A tyrosine on one of the target's strands made a natural landmark for this site. It lay near a helix rich in leucine and isoleucine, and the starting binder, a nanobody of 118 residues, reached it from both CDR1 and CDR3. The target was a DUF6888 domain-containing protein from Nostocales, possibly just one domain of it. Every structure and binding effect I describe was inferred by computation, and none was observed in an experiment.

The target sequence was: MEPTVEQLKELFRLSYLLTKIFLPIYLVRIDERTDDLVILAGNEIEITVDKEGRVGYDQTEFQNNE

The starting nanobody was: QVQLVESGGGLVQAGGSLRLSCVVSGSIDSHDFFGWYRQAPGKQRELVAAITASGFTGYVDSVKGRFTISKDNAKKTVYLQMNSLKPEDTADYFCNLGSFVNPGENVWGQGTQVTVSS

Backbone model:
Amino acid sequence: MEPTVEQLKELFRLSYLLTKIFLPIYLVRIDERTDDLVILAGNEIEITVDKEGRVGYDQTEFQNNE
Amino acid sequence: QVQLVESGGGLVQAGGSLRLSCVVSGSIDSHDFFGWYRQAPGKQRELVAAITASGFTGYVDSVKGRFTISKDNAKKTVYLQMNSLKPEDTADYFCNLGSFVNPGENVWGQGTQVTVSS
Repeated sequence: MEPTVEQLKELFRLSYLLTKIFLPIYLVRIDERTDDLVILAGNEIEITVDKEGRVGYDQTEFQNNE
Repeated sequence: QVQLVESGGGLVQAGGSLRLSCVVSGSIDSHDFFGWYRQAPGKQRELVAAITASGFTGYVDSVKGRFTISKDNAKKTVYLQMNSLKPEDTADYFCNLGSFVNPGENVWGQGTQVTVSS
């Protein structure tokens, strides 16, 4: 699954922002169910970027198996 | 429309403490994050500490262990507790509101001066 140009532009912007504010990035992947780009960062931050480059934000707890 | 107002700066001796406040007027969303930045004369503005809506905090190495960023959601206020102050901490300190979703929505306060005498 290849990201769109709009997803790549947002990946760069978000990665730059996250590291600038000291948030570690733990995962970058495409969600095969939605085709969204998914970035997991910091504690419980999930950012999504759809195929058109629209950014979503969810809080996700990473406490399973912890 | 969001506005940020800093307070709590002043003159303090090295080794002393100050607590900066940033009062937020307007709406805050879960995708927002706050930062304290500082700018010393002749230097570029640098991020000192950041806090997310979920409470994750990050610090520049030079202030780790001495500064603590926190927030009080009920008072819509972000704090920077500065302990063990050094002359090198002398700067204008600015509160900033950023957004993971809307990168163009970047709001700054007017700044508050911190002067640490040796």

I number each chain sequentially, without an antibody scheme, and all mutations were in the binder. At the start, the binder's Ser30 and His31 met that tyrosine, the target's Tyr57. Phe33 of CDR1 lay against the target's helix at Leu17 and Ile21, while Phe56 of CDR2 covered the target's loops around Leu23 and Asn43. Phe100 of CDR3 reached between helix and strands, among the target's Leu17, Leu18, Ile21, Leu23, Ile45, Ile47 and Tyr57. A script chose the mutations, and each trial was built on the best design so far, which I call the current lead.

Introduced into the starting design, Tyr59Asn produced almost no net change in predicted binding. This CDR2 tyrosine only grazed the target's Phe22, as did the asparagine, although the binder's Ala50 picked up a contact with Phe22. The large ring was apparently contributing little. The starting design remained the current lead.

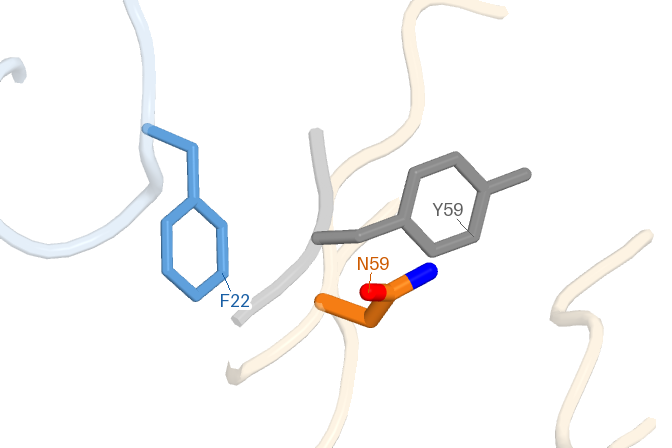
Tyr59Asn is shown beside the target's Phe22, with the old side chain in gray, the new one in orange and target residues in blue. Throughout, dashed lines are the polar contacts of just the one model drawn; the text counts only contacts that most of the models share.

According to the prediction, the Ile28Val + Phe56Tyr variant of the second trial bound about as well as the current lead. Position 28, in CDR1, had no lasting contact with the target in either form. Tyr56 kept the ring against the target's Leu23, Pro24 and Gly42 and added a hydrogen bond to the backbone of Phe22, but let go of Asn43. That exchange may have evened out, and neither mutation was kept.

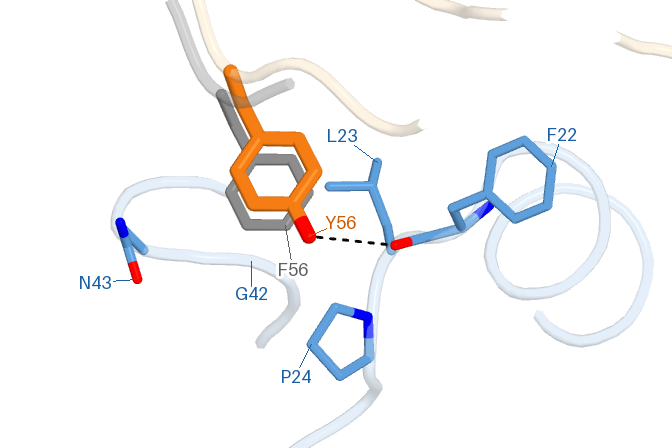
Phe56Tyr is shown with the target's Phe22, Leu23, Pro24, Gly42 and Asn43.

What Phe33Leu + Phe56Met did to modelled binding in the third trial was weaken it. The pair removed one aromatic ring from the target's Leu17 and Ile21 and another from the loops around Leu23. Both replacements were still hydrophobic, so shape may have mattered as well as greasiness. The variant could not be placed reliably on the target, however, and I could not divide the blame. It was set aside.

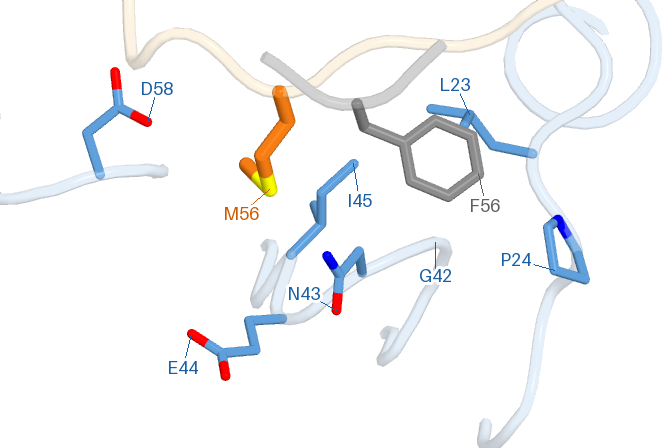
Phe56Met is shown among target residues including Leu23, Pro24, Gly42, Asn43 and Ile45.

Next came Phe33Ser, and here the mutation lowered predicted binding sharply. Again no trustworthy pose emerged, but this time there was only one change to consider. A small polar serine could hardly cover the target's Leu17 and Ile21 as a phenyl ring had, which suggested that this face of the helix needed a substantial nonpolar partner. Phe33 stayed.

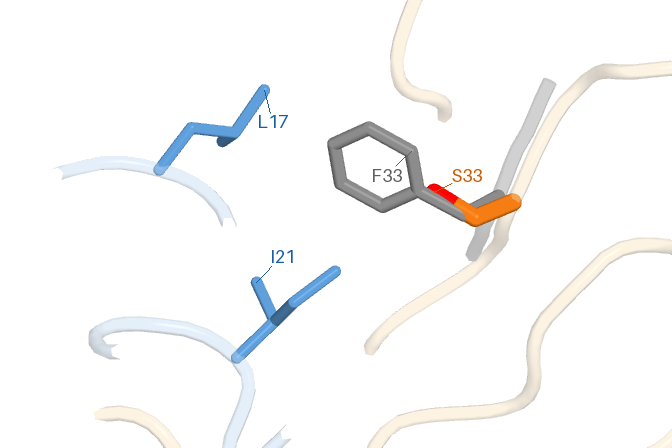
Phe33Ser is shown with the target's Leu17 and Ile21, the variant laid onto the earlier design's pose.

In the fifth trial, the sequence containing Phe56Asn + Glu105Phe was predicted to bind the target more tightly. Asn56 gave up the target's Pro24 but kept Leu23, Gly42 and Asn43, reached Ile45, and formed a hydrogen bond to the backbone of Asn43. Loops often expose backbone groups that a compact amide can pair with. Elsewhere, the binder's Phe100 lost touch with the target's Leu23. Position 105, in CDR3, made no persistent contact before or after, but because the mutations arrived together, neither could claim the gain alone. Both went into the new current lead.

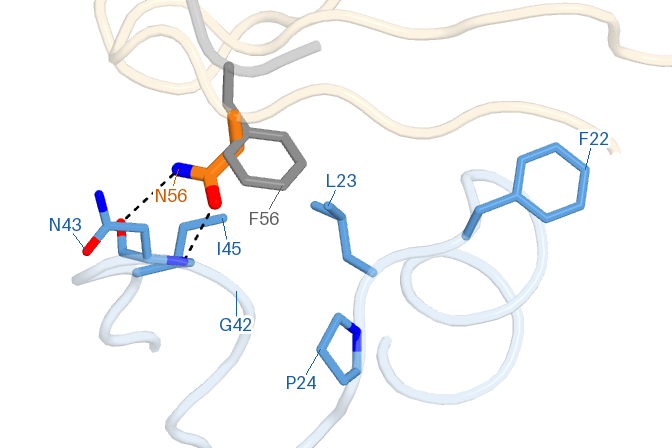
Phe56Asn is shown with the target's Phe22, Leu23, Pro24, Gly42, Asn43 and Ile45.

As a result of Asn56Tyr, in the sixth trial, computed affinity was lost. The tyrosine regained the target's Pro24 and bonded to the backbone of Phe22, but gave up both Ile45 and the hydrogen bond to Asn43. The binder's Phe100 recovered the target's Leu23, while Ala50 slipped off Ile21. This trial isolated position 56 and favored asparagine over tyrosine, perhaps because the smaller residue fitted better against the Asn43 loop. The current lead kept Asn56.

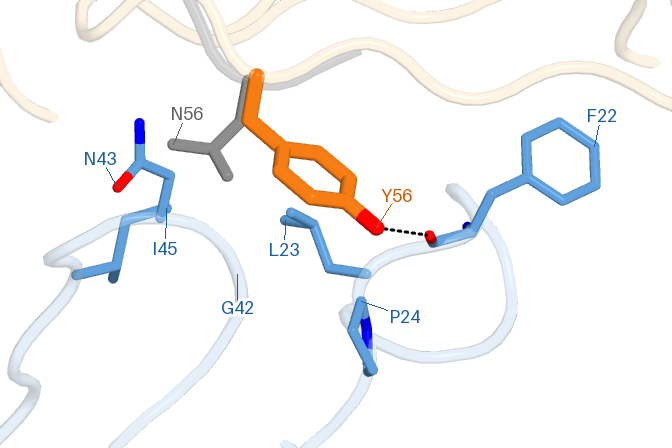
Asn56Tyr is shown with the target's Phe22, Leu23, Pro24, Gly42, Asn43 and Ile45.

Introduced into the current lead, Thr52Ile produced a loss in predicted binding. In that design the CDR2 threonine only brushed the target's Leu23 and Ile45, and isoleucine settled against both. But CDR1 paid a price: His31 left the target's Tyr57, which Asp32 now touched, and Phe33 lost the target's Ile21. The added bulk seemed to have unsettled neighboring contacts, and the mutation was dropped.

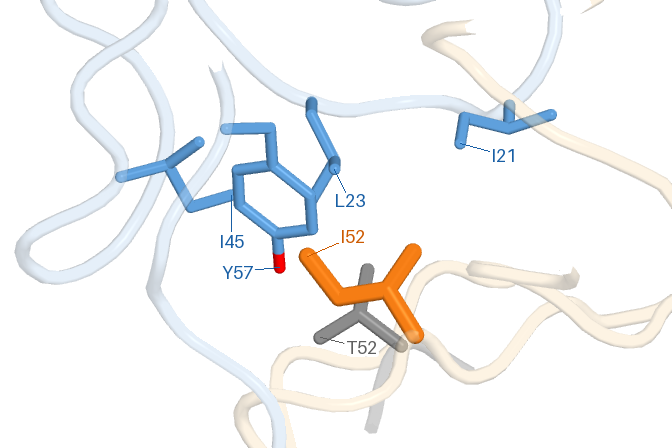
Thr52Ile is shown with the target's Ile21, Leu23, Ile45 and Tyr57.

The eighth trial tested Thr52Leu, and according to the prediction, this variant bound worse than the current lead. Leucine also made firm contact with the target's Leu23 and Ile45. This time the binder's Asn56 lost Leu23, and Phe100 traded the target's Ile47 for Leu14. Two differently branched side chains had now gained local packing while disturbing other contacts, so I inferred that there was little spare room here. Thr52 stayed.

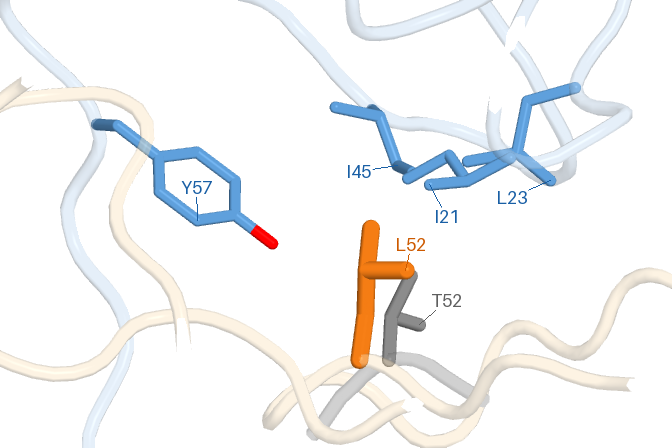
Thr52Leu is shown with the target's Ile21, Leu23, Ile45 and Tyr57.

What Asp29Ser + Asn56Tyr did in the ninth trial was weaken the expected binding. Neither residue at position 29, in CDR1, engaged the target consistently. Tyr56 again exchanged the hydrogen bond to the target's Asn43 backbone for one to Phe22, and the binder's Thr52 drew closer to the target's Leu23 and Ile45. Since the tyrosine had already been unfavorable alone, it was the likelier cause. Neither mutation was carried forward.

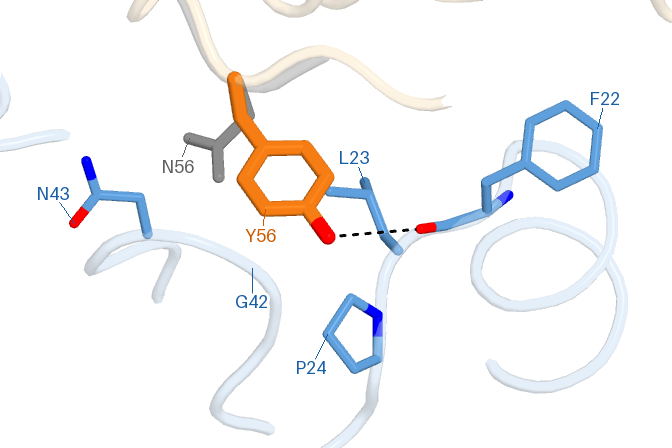
Asn56Tyr is shown with the target's Phe22, Leu23, Pro24, Gly42 and Asn43, the old binder laid onto the new pose.

Then came Gly58Met, which lowered modelled binding by a wide margin. This CDR2 glycine had sat just within reach of the target's Ile21 and Phe22, and the methionine variant had no dependable pose. A long side chain may have collided with the target, or the binder's backbone may have needed glycine's flexibility. The current lead kept Gly58.

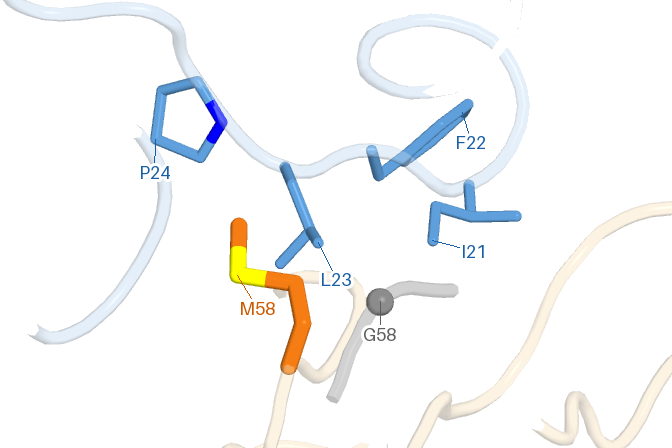
Gly58Met is shown with the target's Ile21, Phe22, Leu23 and Pro24.

In the eleventh trial, the sequence containing Ser30Asn + Phe100Thr was predicted to bind far more loosely. Ser30 had by now been only skimming the target's Tyr57. Phe100, in contrast, had nestled among the target's Leu17, Leu18, Ile21, Ile47 and Tyr57, with its backbone hydrogen-bonded to Arg13. Threonine was probably too small and polar for that space, though with two mutations and no credible pose this remained an inference. The pair was discarded.

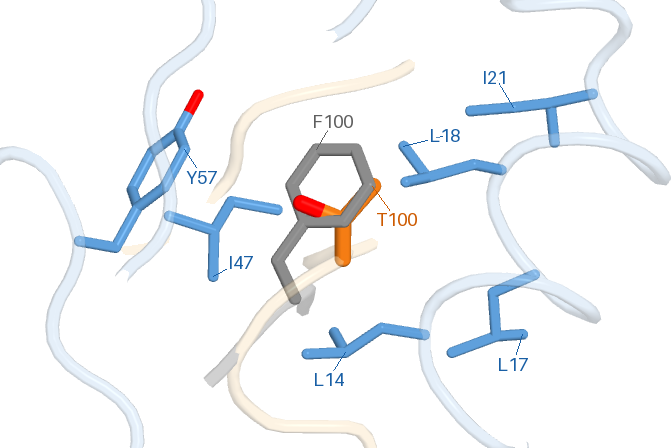
Phe100Thr is shown with the target's Leu14, Leu17, Leu18, Ile21, Ile47 and Tyr57.

As a result of Ser30Lys + Val101Tyr, in the twelfth trial, predicted affinity fell. Lys30 exchanged a glancing contact with the target's Tyr57 for a hydrogen bond to Gln59. In CDR3, Val101 had lightly touched the target's Arg13, Val55 and Tyr57, whereas Tyr101 rested on Val55 and Tyr57 and bonded to the latter through its backbone. These richer contacts did not explain the loss, and neither mutation was kept.

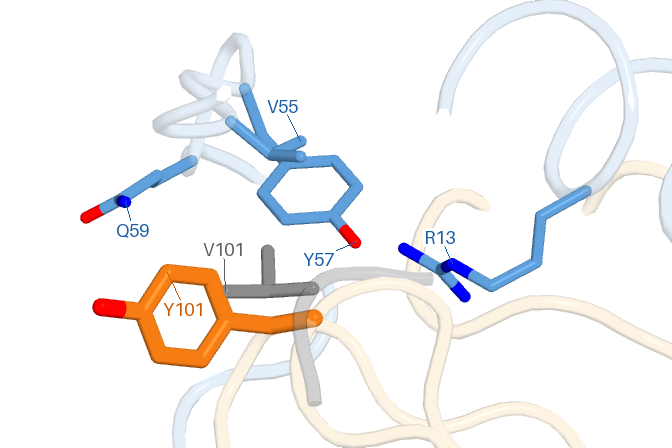
Val101Tyr is shown with the target's Arg13, Val55, Tyr57 and Gln59.

Introduced into the current lead, Ser30Asp left predicted binding about where it was. Like serine, aspartate made only marginal contact with the target's Tyr57. The position appeared peripheral enough to tolerate a negative charge without profiting from it, and Ser30 stayed.

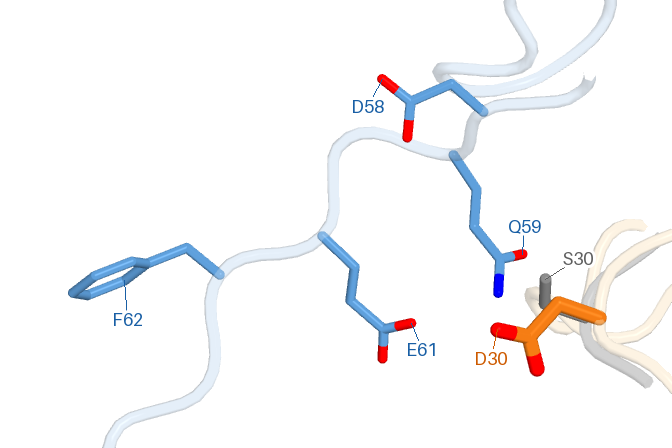
Ser30Asp is shown with the target's Asp58, Gln59, Glu61 and Phe62.

The fourteenth trial was Gly98Glu, and according to the prediction, the variant bound far better than the current lead. This CDR3 glycine had made no sustained contact, whereas glutamate formed a salt bridge with Lys20 on the target's helix. The framework joined in, with Tyr37 hydrogen-bonding to that lysine and Leu47 lying against it. Meanwhile the binder's Phe100 gained the target's Leu14 and lost Ile21. Lysine has a charged tip on a nonpolar stalk, and giving both parts a partner plausibly explained the gain. Glu98 joined Asn56 and Phe105 in the new current lead.

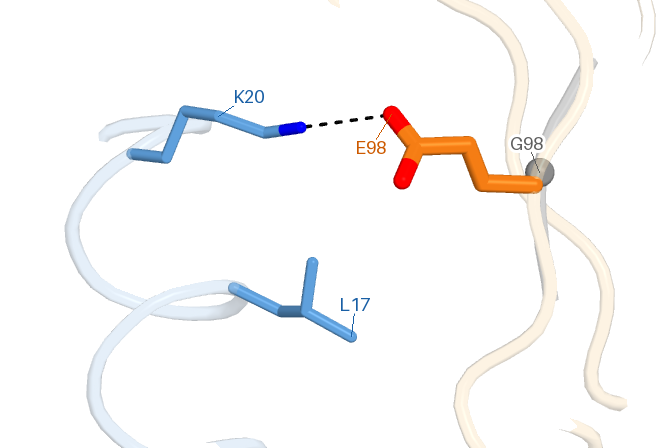
Gly98Glu is shown with the target's Leu17 and Lys20.

What Asn56His + Phe100Tyr did to computed binding in the fifteenth trial was weaken it severely. His56 held only the target's Leu23, losing Ile45, Asn43 and the backbone hydrogen bond. Tyr100 kept the target's Arg13, Leu18, Ile47 and Tyr57 but lost Leu14 and Leu17, perhaps because its hydroxyl sat poorly in so nonpolar a space. Other contacts of the current lead also went: the binder's Leu47 left the target's Ile21, Ser54 lost its bond to Gln59, and Val60 left Phe22. Either mutation could have been responsible, and both were dropped.

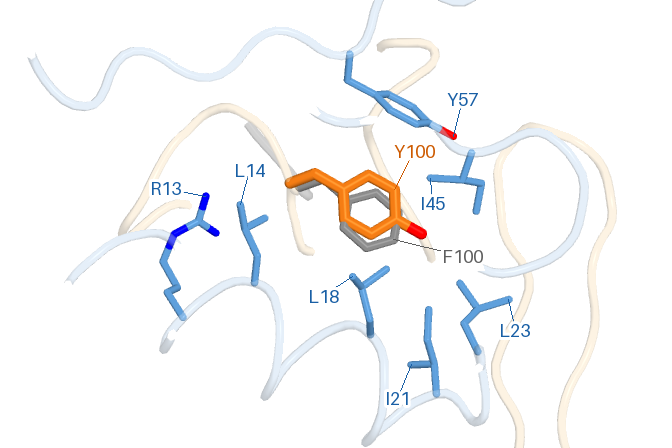
Phe100Tyr is shown among target residues including Arg13, Leu14, Leu18, Ile21 and Tyr57.

The sixteenth trial combined Phe33Tyr + Ser54Trp, and here the mutations greatly lowered predicted binding. Tyr33 kept the target's Ile21 but lost Leu17, and formed a hydrogen bond to Lys20, from which the binder's Tyr37 and Leu47 came away. In CDR2, Trp54 replaced serine's hydrogen bond to the target's Gln59 with packing against Ile45, Tyr57 and Phe62, while the binder's Phe100 lost the target's Ile47. The new contacts seemed to come at the expense of established ones, though I could not separate the two effects. Neither mutation was kept.

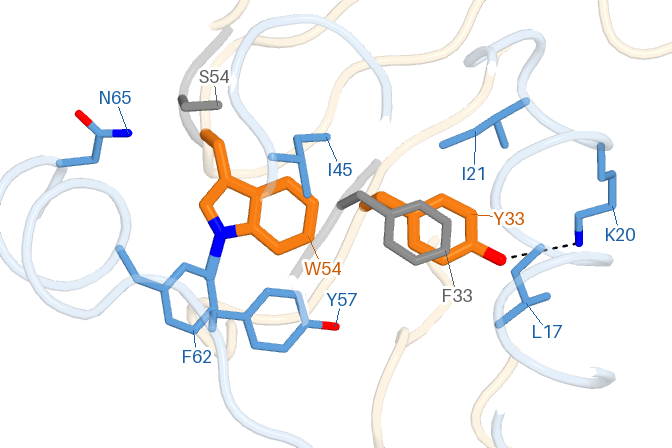
Ser54Trp + Phe33Tyr is shown among target residues including Leu17, Lys20, Ile21, Ile45, Tyr57 and Phe62.

The best design overall was therefore the one from the fourteenth trial, carrying Phe56Asn + Gly98Glu + Glu105Phe. It was predicted to bind far better than the starting nanobody, and its interface was modelled with confidence.

Its sequence was: QVQLVESGGGLVQAGGSLRLSCVVSGSIDSHDFFGWYRQAPGKQRELVAAITASGNTGYVDSVKGRFTISKDNAKKTVYLQMNSLKPEDTADYFCNLESFVNPGFNVWGQGTQVTVSS

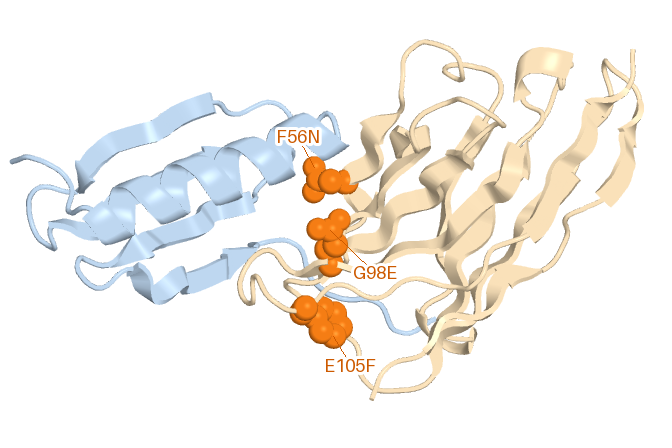
The whole final complex is shown with the target in pale blue, the binder in pale orange and the side chains that differ from the start as orange spheres.

So what did this target want? The predictions favored a nonpolar core, with the binder's Phe33 on the target's Leu17 and Ile21, and Phe100 among Leu14, Leu17, Leu18, Ile47 and Tyr57. Beside that core, they favored an acidic side chain at binder position 98 for the target's Lys20, supported by framework Tyr37 and Leu47. At the target's Asn43 loop they preferred a compact amide at binder position 56 to a tyrosine. The binder's Ser54 on the target's Gln59, and His31 on Tyr57, rounded out the edge, while Phe105 had no demonstrated role of its own.

The predictions argued against added bulk at binder positions 52 and 58 and against a small polar residue at 33. Less certainly, since those mutations came in pairs, they discouraged replacing Phe100, adding a hydroxyl to Phe33 or enlarging Ser54. Extra hydrophobic contact was not enough by itself, and the modelled gains came in designs that kept both core rings and gave a polar group on the target a well-placed partner.